Mutating a minibinder against a Planosporangium anti-sigma factor antagonist

The target is an anti-sigma factor antagonist from Planosporangium.

Target sequence: MKLAYVVDRSNGETTIVLAGEVDETTNDQLRHVLFDAVSERPKRLTVDLRGLIFLDSGGIGTLVAVRRAAIERRCRFRVTRPQGQVLRVLTVAGVLTALTAADSAREAGGGIGAASGI

Starting binder: MSDFDWLYDFIEEISEGKSDEEILEILSQRLKLAKEELEELEEEMRESDSDNEEVRRDYEIIAEFYRELSSLYVEVRERYRRRRARRRR

Folding the sequences together gives this model.
Amino acid sequence: MKLAYVVDRSNGETTIVLAGEVDETTNDQLRHVLFDAVSERPKRLTVDLRGLIFLDSGGIGTLVAVRRAAIERRCRFRVTRPQGQVLRVLTVAGVLTALTAADSAREAGGGIGAASGI
Amino acid sequence: MSDFDWLYDFIEEISEGKSDEEILEILSQRLKLAKEELEELEEEMRESDSDNEEVRRDYEIIAEFYRELSSLYVEVRERYRRRRARRRR
């Protein structure tokens, strides 16, 4: 059981695509990869979960902590494409909206906030 | 290390500007979802004649959140009740 990832750095933006499982044996690896990415202070950090098939409570905590670190550094942060079990646990934990919201960082103020449901 | 400090901090973050009533509604909805998932997973475990490690792992994760969310719900409810009693004076 293992975690795999691909890091794409382009134009000051970083995308990390995860695959496999996050559990007590891989969470340290996840933490190092994500916090290293935040420490580089990209304009945006995207964590794509499309290939992740399992996420435990420690992994959820890592994602939340990374989001907080990104906000503190004015780095736009977003999680995309949680599916299956991963989507389920993020939903039950109540963190899904915060992790997947595109505007969690205070970015450009030029946007007219759409009045559509947030 | 506290495995759930992040959860309490996160709930505090999203609760800024919200009344205790609004927080209780959010927690109640999450508890309902967690309970429904636990019931579904319990049924899956009963139907399996062999060990299903994946279902058991899912169950344990959701059960952890259910317990922690339940504890937080009680805490916020007691805070709400104390605040209402104080305001009536």

Every structure and binding effect here is computed rather than measured.

What does L7M/F10M/F65R do to the starting binder? L7 grazes target A93, F10 rests on target V95 and A98, and F65 meets target S57, I60 and A93.

Result: Predicted binding is greatly reduced, and the starting design remains the current lead. No reliable complex emerges. Burying arginine's charge in a largely nonpolar patch is a plausible cause, though either methionine may contribute.

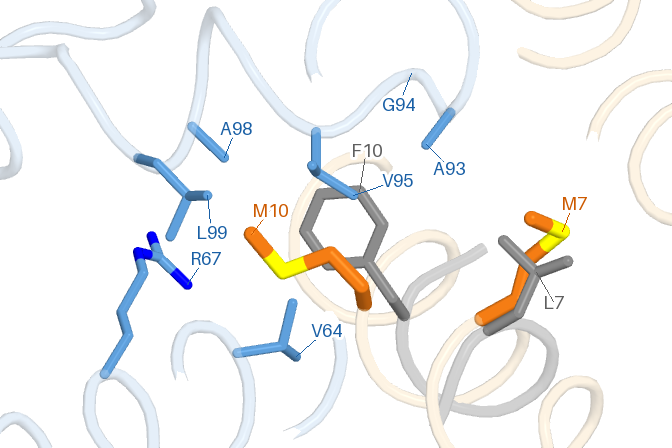
F10M and L7M near target A93, V95 and A98, with old side chains gray, new ones orange and target residues blue. Throughout, dashed lines are the polar contacts of just the one model drawn; some don't hold up in repeat predictions, and the text doesn't count them.

How does D58M/I61T fare? In binder helix 3, D58 hydrogen-bonds to target Q85 and forms a salt bridge with target R88, while I61 touches target F54, D56 and V89.

Result: Predicted binding is improved, making this variant the current lead. M58 lies against target Q85 and R88, and T61 retains target D56 and V89. Methionine may compensate for the lost polar bonds by covering the carbon stems of its neighbours, but neither mutation is tested alone.

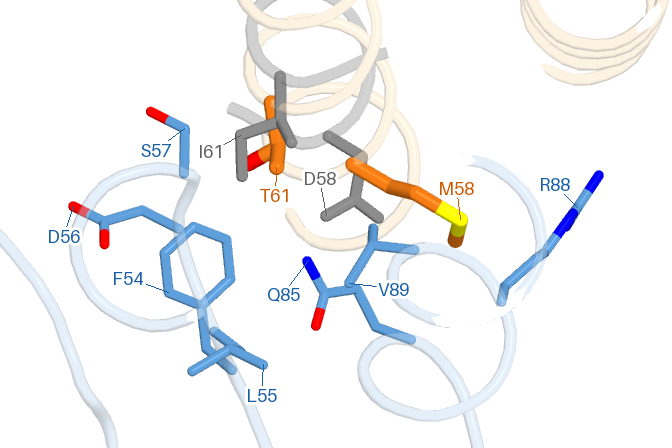
I61T and D58M with target F54, D56, Q85, R88 and V89.

What follows from E13L/I62V/E64D? E13 pairs with target R67, I62 sits against target V89 and V92, and E64 hydrogen-bonds to target S57.

Result: The variant is expected to be a weaker binder than the current lead. L13 only brushes target R67, V62 hardly reaches target V92, and D64 has no lasting partner. Weakening three contacts together probably outweighs new packing on target R68 and V89.

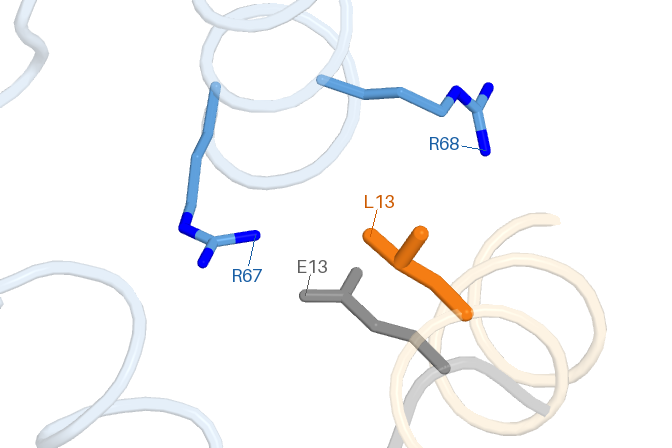
E13L with target R67 and R68.

What happens with W6Y/E13M in binder helix 1? W6 covers target I60, G61 and V64, and E13 forms its salt bridge with target R67.

Result: Predicted binding is sharply reduced. Y6 no longer reaches target V64, and M13 touches target R67 and A98 without a charge pair. Binder F10 and R30 also lose contacts. Tryptophan's broad ring may be needed to cover the surface over target G61, although E13M could share the blame.

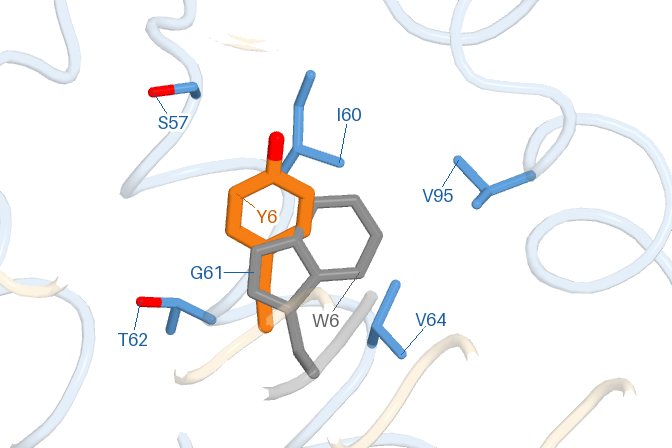
W6Y with target I60, G61 and V64.

How does F4Y/R57Y/F65L compare? F4 touches target S57, R57 pairs with target E21 and leans on target F54, and F65 contacts target A93.

Result: A weaker binder is expected. Y4 keeps target S57, Y57 keeps only target F54, and L65 meets target V92 and A93. Hydrogen bonds to target S57 shift from binder E64 to D3 and W6. Losing the salt bridge to target E21 is one possible cost.

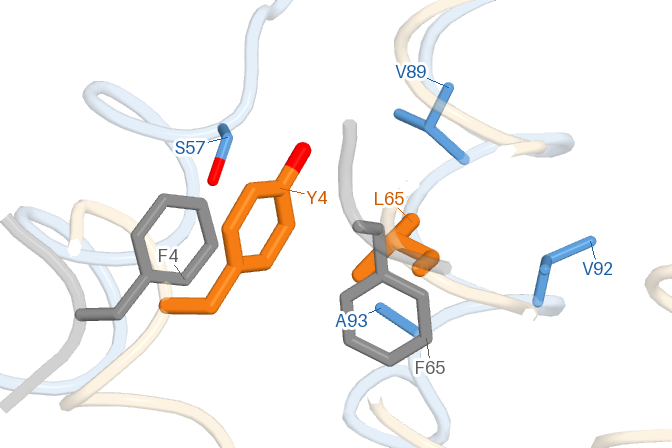
F65L and F4Y with target S57, V92 and A93.

What about M58R/E64M? M58 lies along target Q85 and R88, and E64 hydrogen-bonds to target S57.

Result: Predicted binding is reduced. R58 contacts target F54 and Q85, M64 finds no stable partner, and binder E44 loses a salt bridge to target R88. That target arginine may repel a positive charge at position 58.

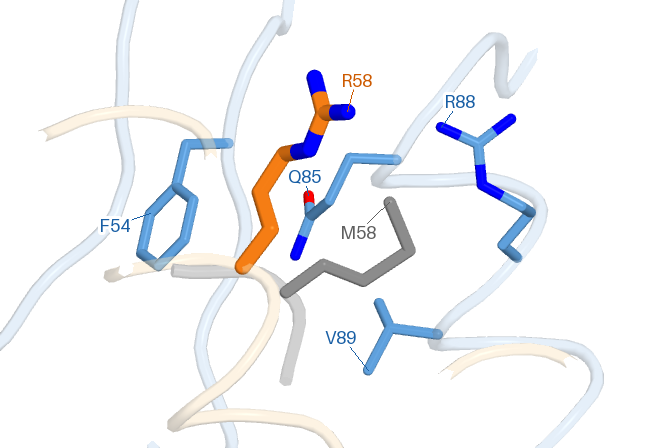
M58R with target F54, Q85 and R88.

What is the effect of A34V/F65T? A34, in binder helix 2, skims target V92, while F65 rests on target A93.

Result: This variant is expected to be a weaker binder. V34 now presses on target V92 and T65 still meets target A93, but binder E64 loses its hydrogen bond and binder R30 switches backbone partners. Small, polar threonine probably fills the space less well than phenylalanine.

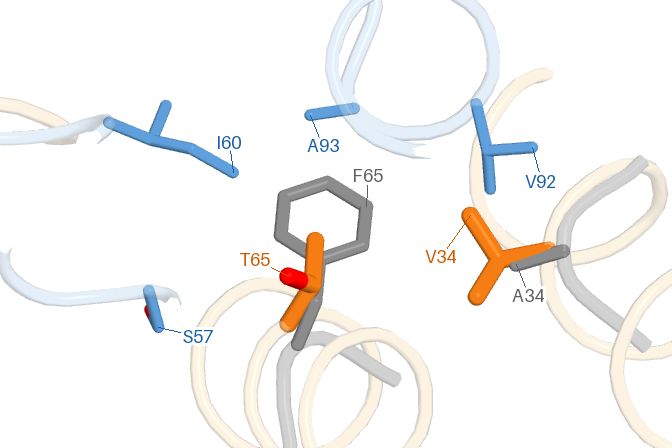
F65T and A34V with target S57, I60, V92 and A93.

Does E40Y/E64M change anything? E40 lightly touches target R88, and E64 bonds to target S57.

Result: Predicted binding is reduced. Y40 settles against target R88, but M64 only grazes target S57, and binder E44, T61 and I62 each lose a contact. Every variant replacing E64 has fared worse, suggesting that a long polar side chain suits this position, though none isolates it.

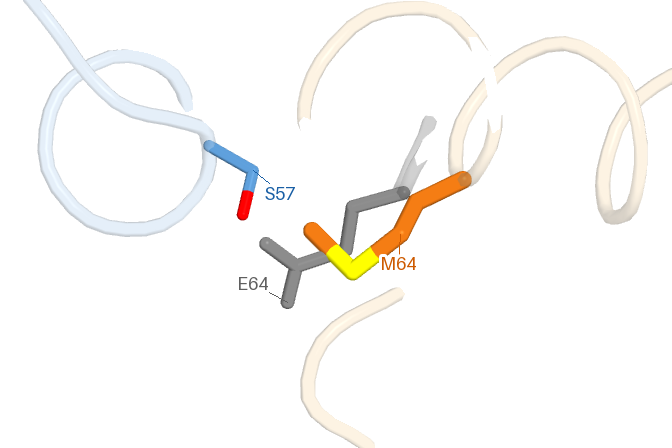
E64M with target S57.

What comes of D3A/E25R/L69F? None of these binder residues, in a loop, helix 2 and helix 3 respectively, has a persistent target contact.

Result: Predicted binding is greatly improved, and this becomes the current lead. F69 reaches target A93, and binder E40 gains a salt bridge to target R88. A3 and R25 remain without partners. The larger ring plausibly extends the nonpolar interface, although the shift toward positive charge could also matter.

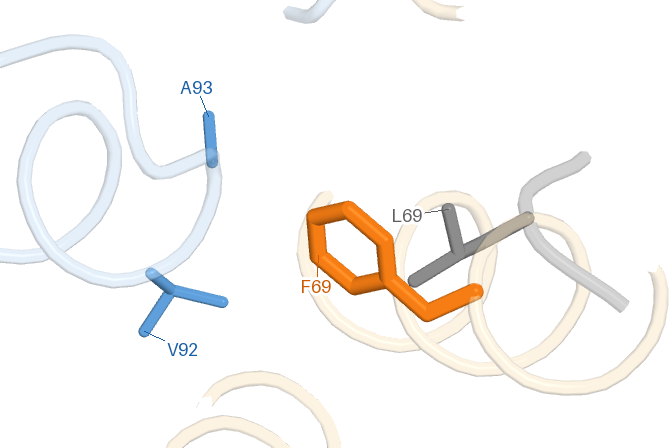
L69F with target V92 and A93.

How does F4D/E37P/E44Q perform? F4 touches target S57, E37 pairs with target R88 and contacts target V92, and E44 brushes target R88.

Result: A much weaker binder is expected. D4 and Q44 hold no steady contacts, while P37 touches target R88 without a salt bridge. Proline lacks a backbone amide hydrogen and may distort helix 2, and removing the F4 ring may add to the loss.

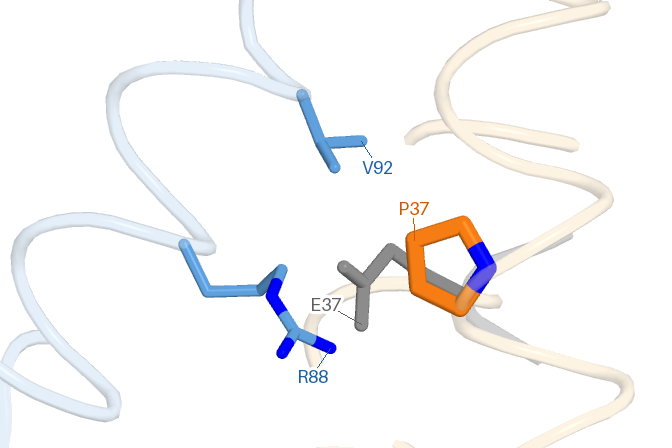
E37P with target R88 and V92.

What does F10Y/E54R/V55L do? F10 lies on target V95 and A98, E54 grazes target Q85, and V55 has no regular partner.

Result: Predicted binding is essentially unchanged, so the current lead stays. Y10 retains target V95, R54 skims target I53, and L55 stays unengaged. Binder E13 and E64 lose their polar bonds, perhaps offset by new hydrogen bonds from binder A3 and W6 to target S57.

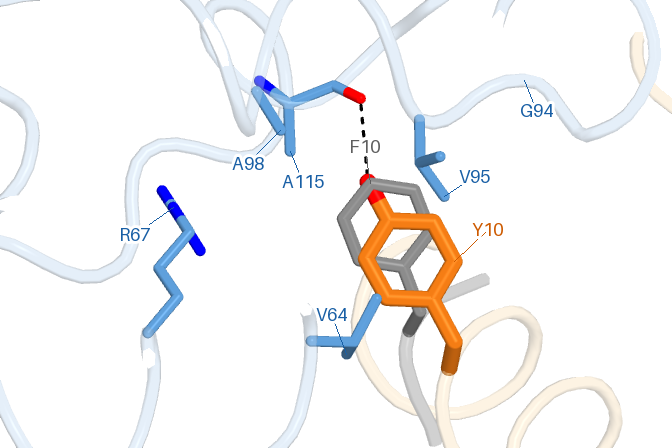
F10Y with target R67, V95 and A98.

And F10N/R30S/I62E? F10 covers target V95 and A98, R30 rests on target G94, and I62 meets target V89 and V92.

Result: Predicted binding is greatly reduced, with no dependable placement of the binder. Asparagine and glutamate would give up water to face nonpolar surfaces that offer little in return, a likely penalty.

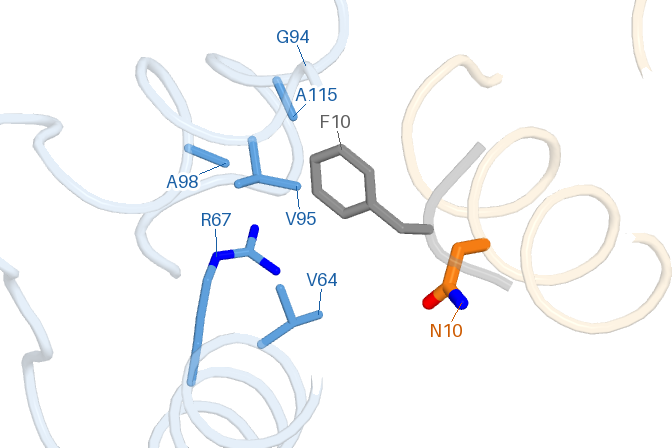
F10N, overlaid on the earlier design's pose, with target V64, V95 and A98.

Where does I26V/E37T/N52D land? I26 and N52 make no sustained target contact, while E37 pairs with target R88 and touches target V92.

Result: The variant is expected to be a stronger binder and becomes the current lead. T37 keeps target V92 but gives up the salt bridge, and V26 and D52 gain no partners. The contacts do not explain the improvement.

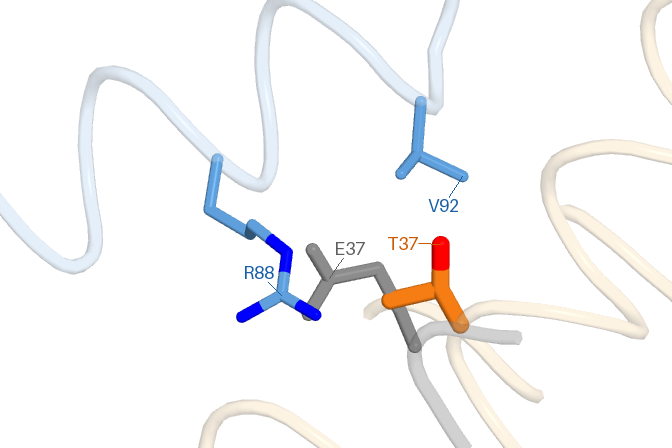
E37T with target R88 and V92.

What happens with V55L/I62V? V55 lacks a stable contact, and I62 spans target V89 and V92.

Result: Predicted binding is about the same, and the current lead is kept. L55 adds no contact, and V62 holds only target V92. A slightly smaller nonpolar side chain appears tolerable here.

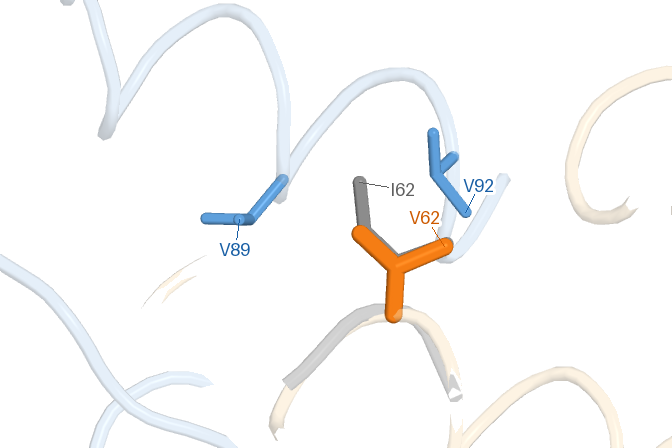
I62V with target V89 and V92.

How does F4Y/F10Y/R84K turn out? F4 touches target S57, F10 contacts target V95 and A98, and R84 has no lasting partner.

Result: Predicted binding is reduced. Y4 keeps target S57, Y10 keeps only target V95, and K84 remains unengaged. Despite new hydrogen bonds to target S57, binder E13 loses its salt bridge and T61 its packing. Since F10Y was tolerated earlier, F4Y or the combination may be responsible.

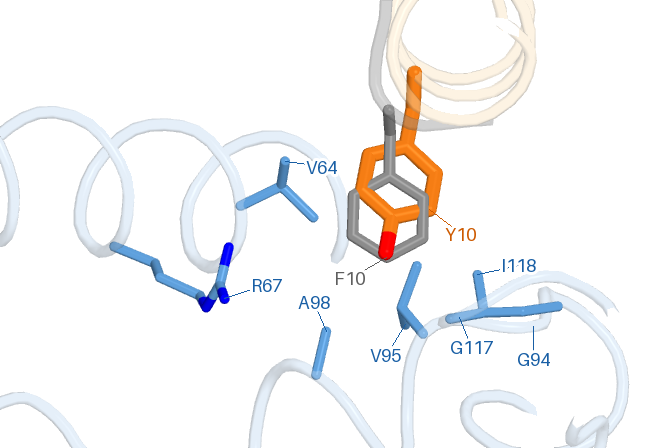
F10Y with target V64, R67, V95 and A98.

What follows from F4Y/L33T? F4 meets target S57, and L33 lies across target T91 and V92.

Result: A weaker binder is expected. Y4 still touches target S57, but T33 reaches only target V92, and binder T61 and E64 each lose a contact. Threonine may be too short, although F4Y also recurs in variants with reduced predicted binding.

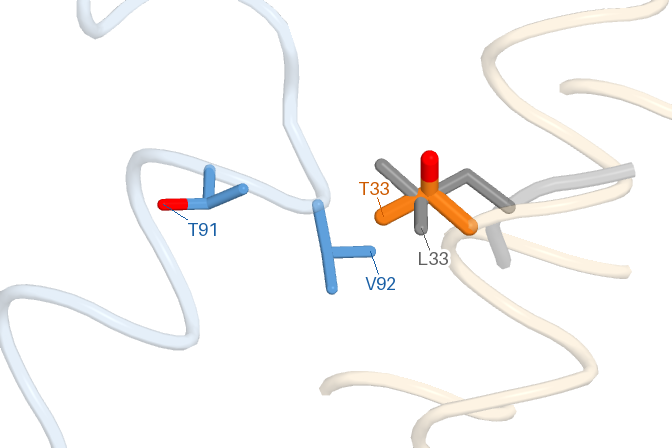
L33T with target T91 and V92.

What does E13L/R57D/I62E do? E13 pairs with target R67, R57 engages target E21 and F54, and I62 rests on target V89 and V92.

Result: Predicted binding is greatly reduced, and the complex cannot be modelled with confidence. D57 would probably face repulsion from target E21 and D23, while E62 would bury a charge against valines. Both variants containing I62E lose a reliable fit.

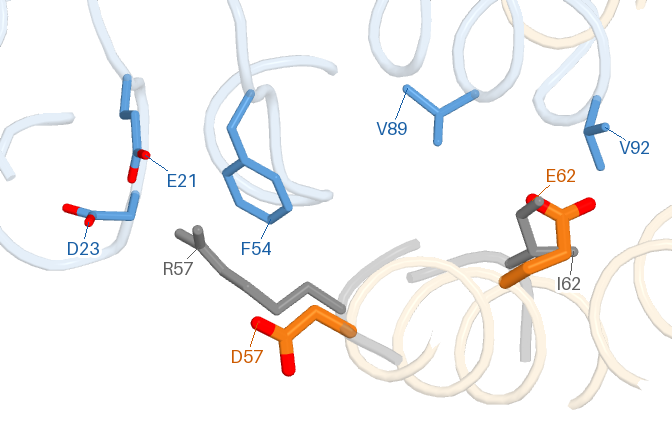
R57D and I62E, overlaid on the earlier design's pose, with target E21, D23, F54, V89 and V92.

The best design carries D3A/E25R/I26V/E37T/N52D/D58M/I61T/L69F and is expected to be a much stronger binder than the start, with a confidently modelled interface.

Final binder: MSAFDWLYDFIEEISEGKSDEEILRVLSQRLKLAKETLEELEEEMRESDSDDEEVRRMYETIAEFYREFSSLYVEVRERYRRRRARRRR

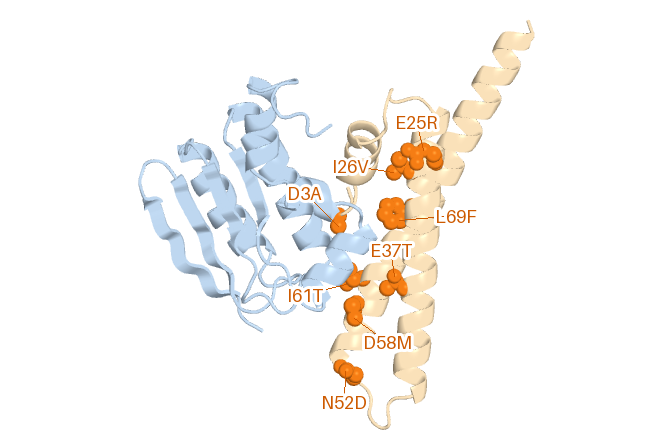
The final complex, with the target pale blue, the binder pale orange and side chains that differ from the start as orange spheres.

The predictions favor broad nonpolar coverage of this target. That means aromatic rings at binder positions 6 and 10 against target I60, G61, V64, V95 and A98, and at 65 and 69 around target A93. Aliphatic side chains at 33 and 62 suit the surface around target V92, while M58, T61 and T37 add packing nearby. Because the mutations come in groups, these individual preferences are inferences.

Around that core, the predictions favor complementary charges: binder E13, E40 and R57 opposite target R67, R88 and E21, respectively. Binder F4 and E64 suit target S57. Not every salt bridge needs keeping, as positions 37 and 58 show. The changes to avoid are charges at 62 or 65, small polar replacements in the core, a smaller ring at 6, proline within helix 2, and like charges facing target E21 or R88.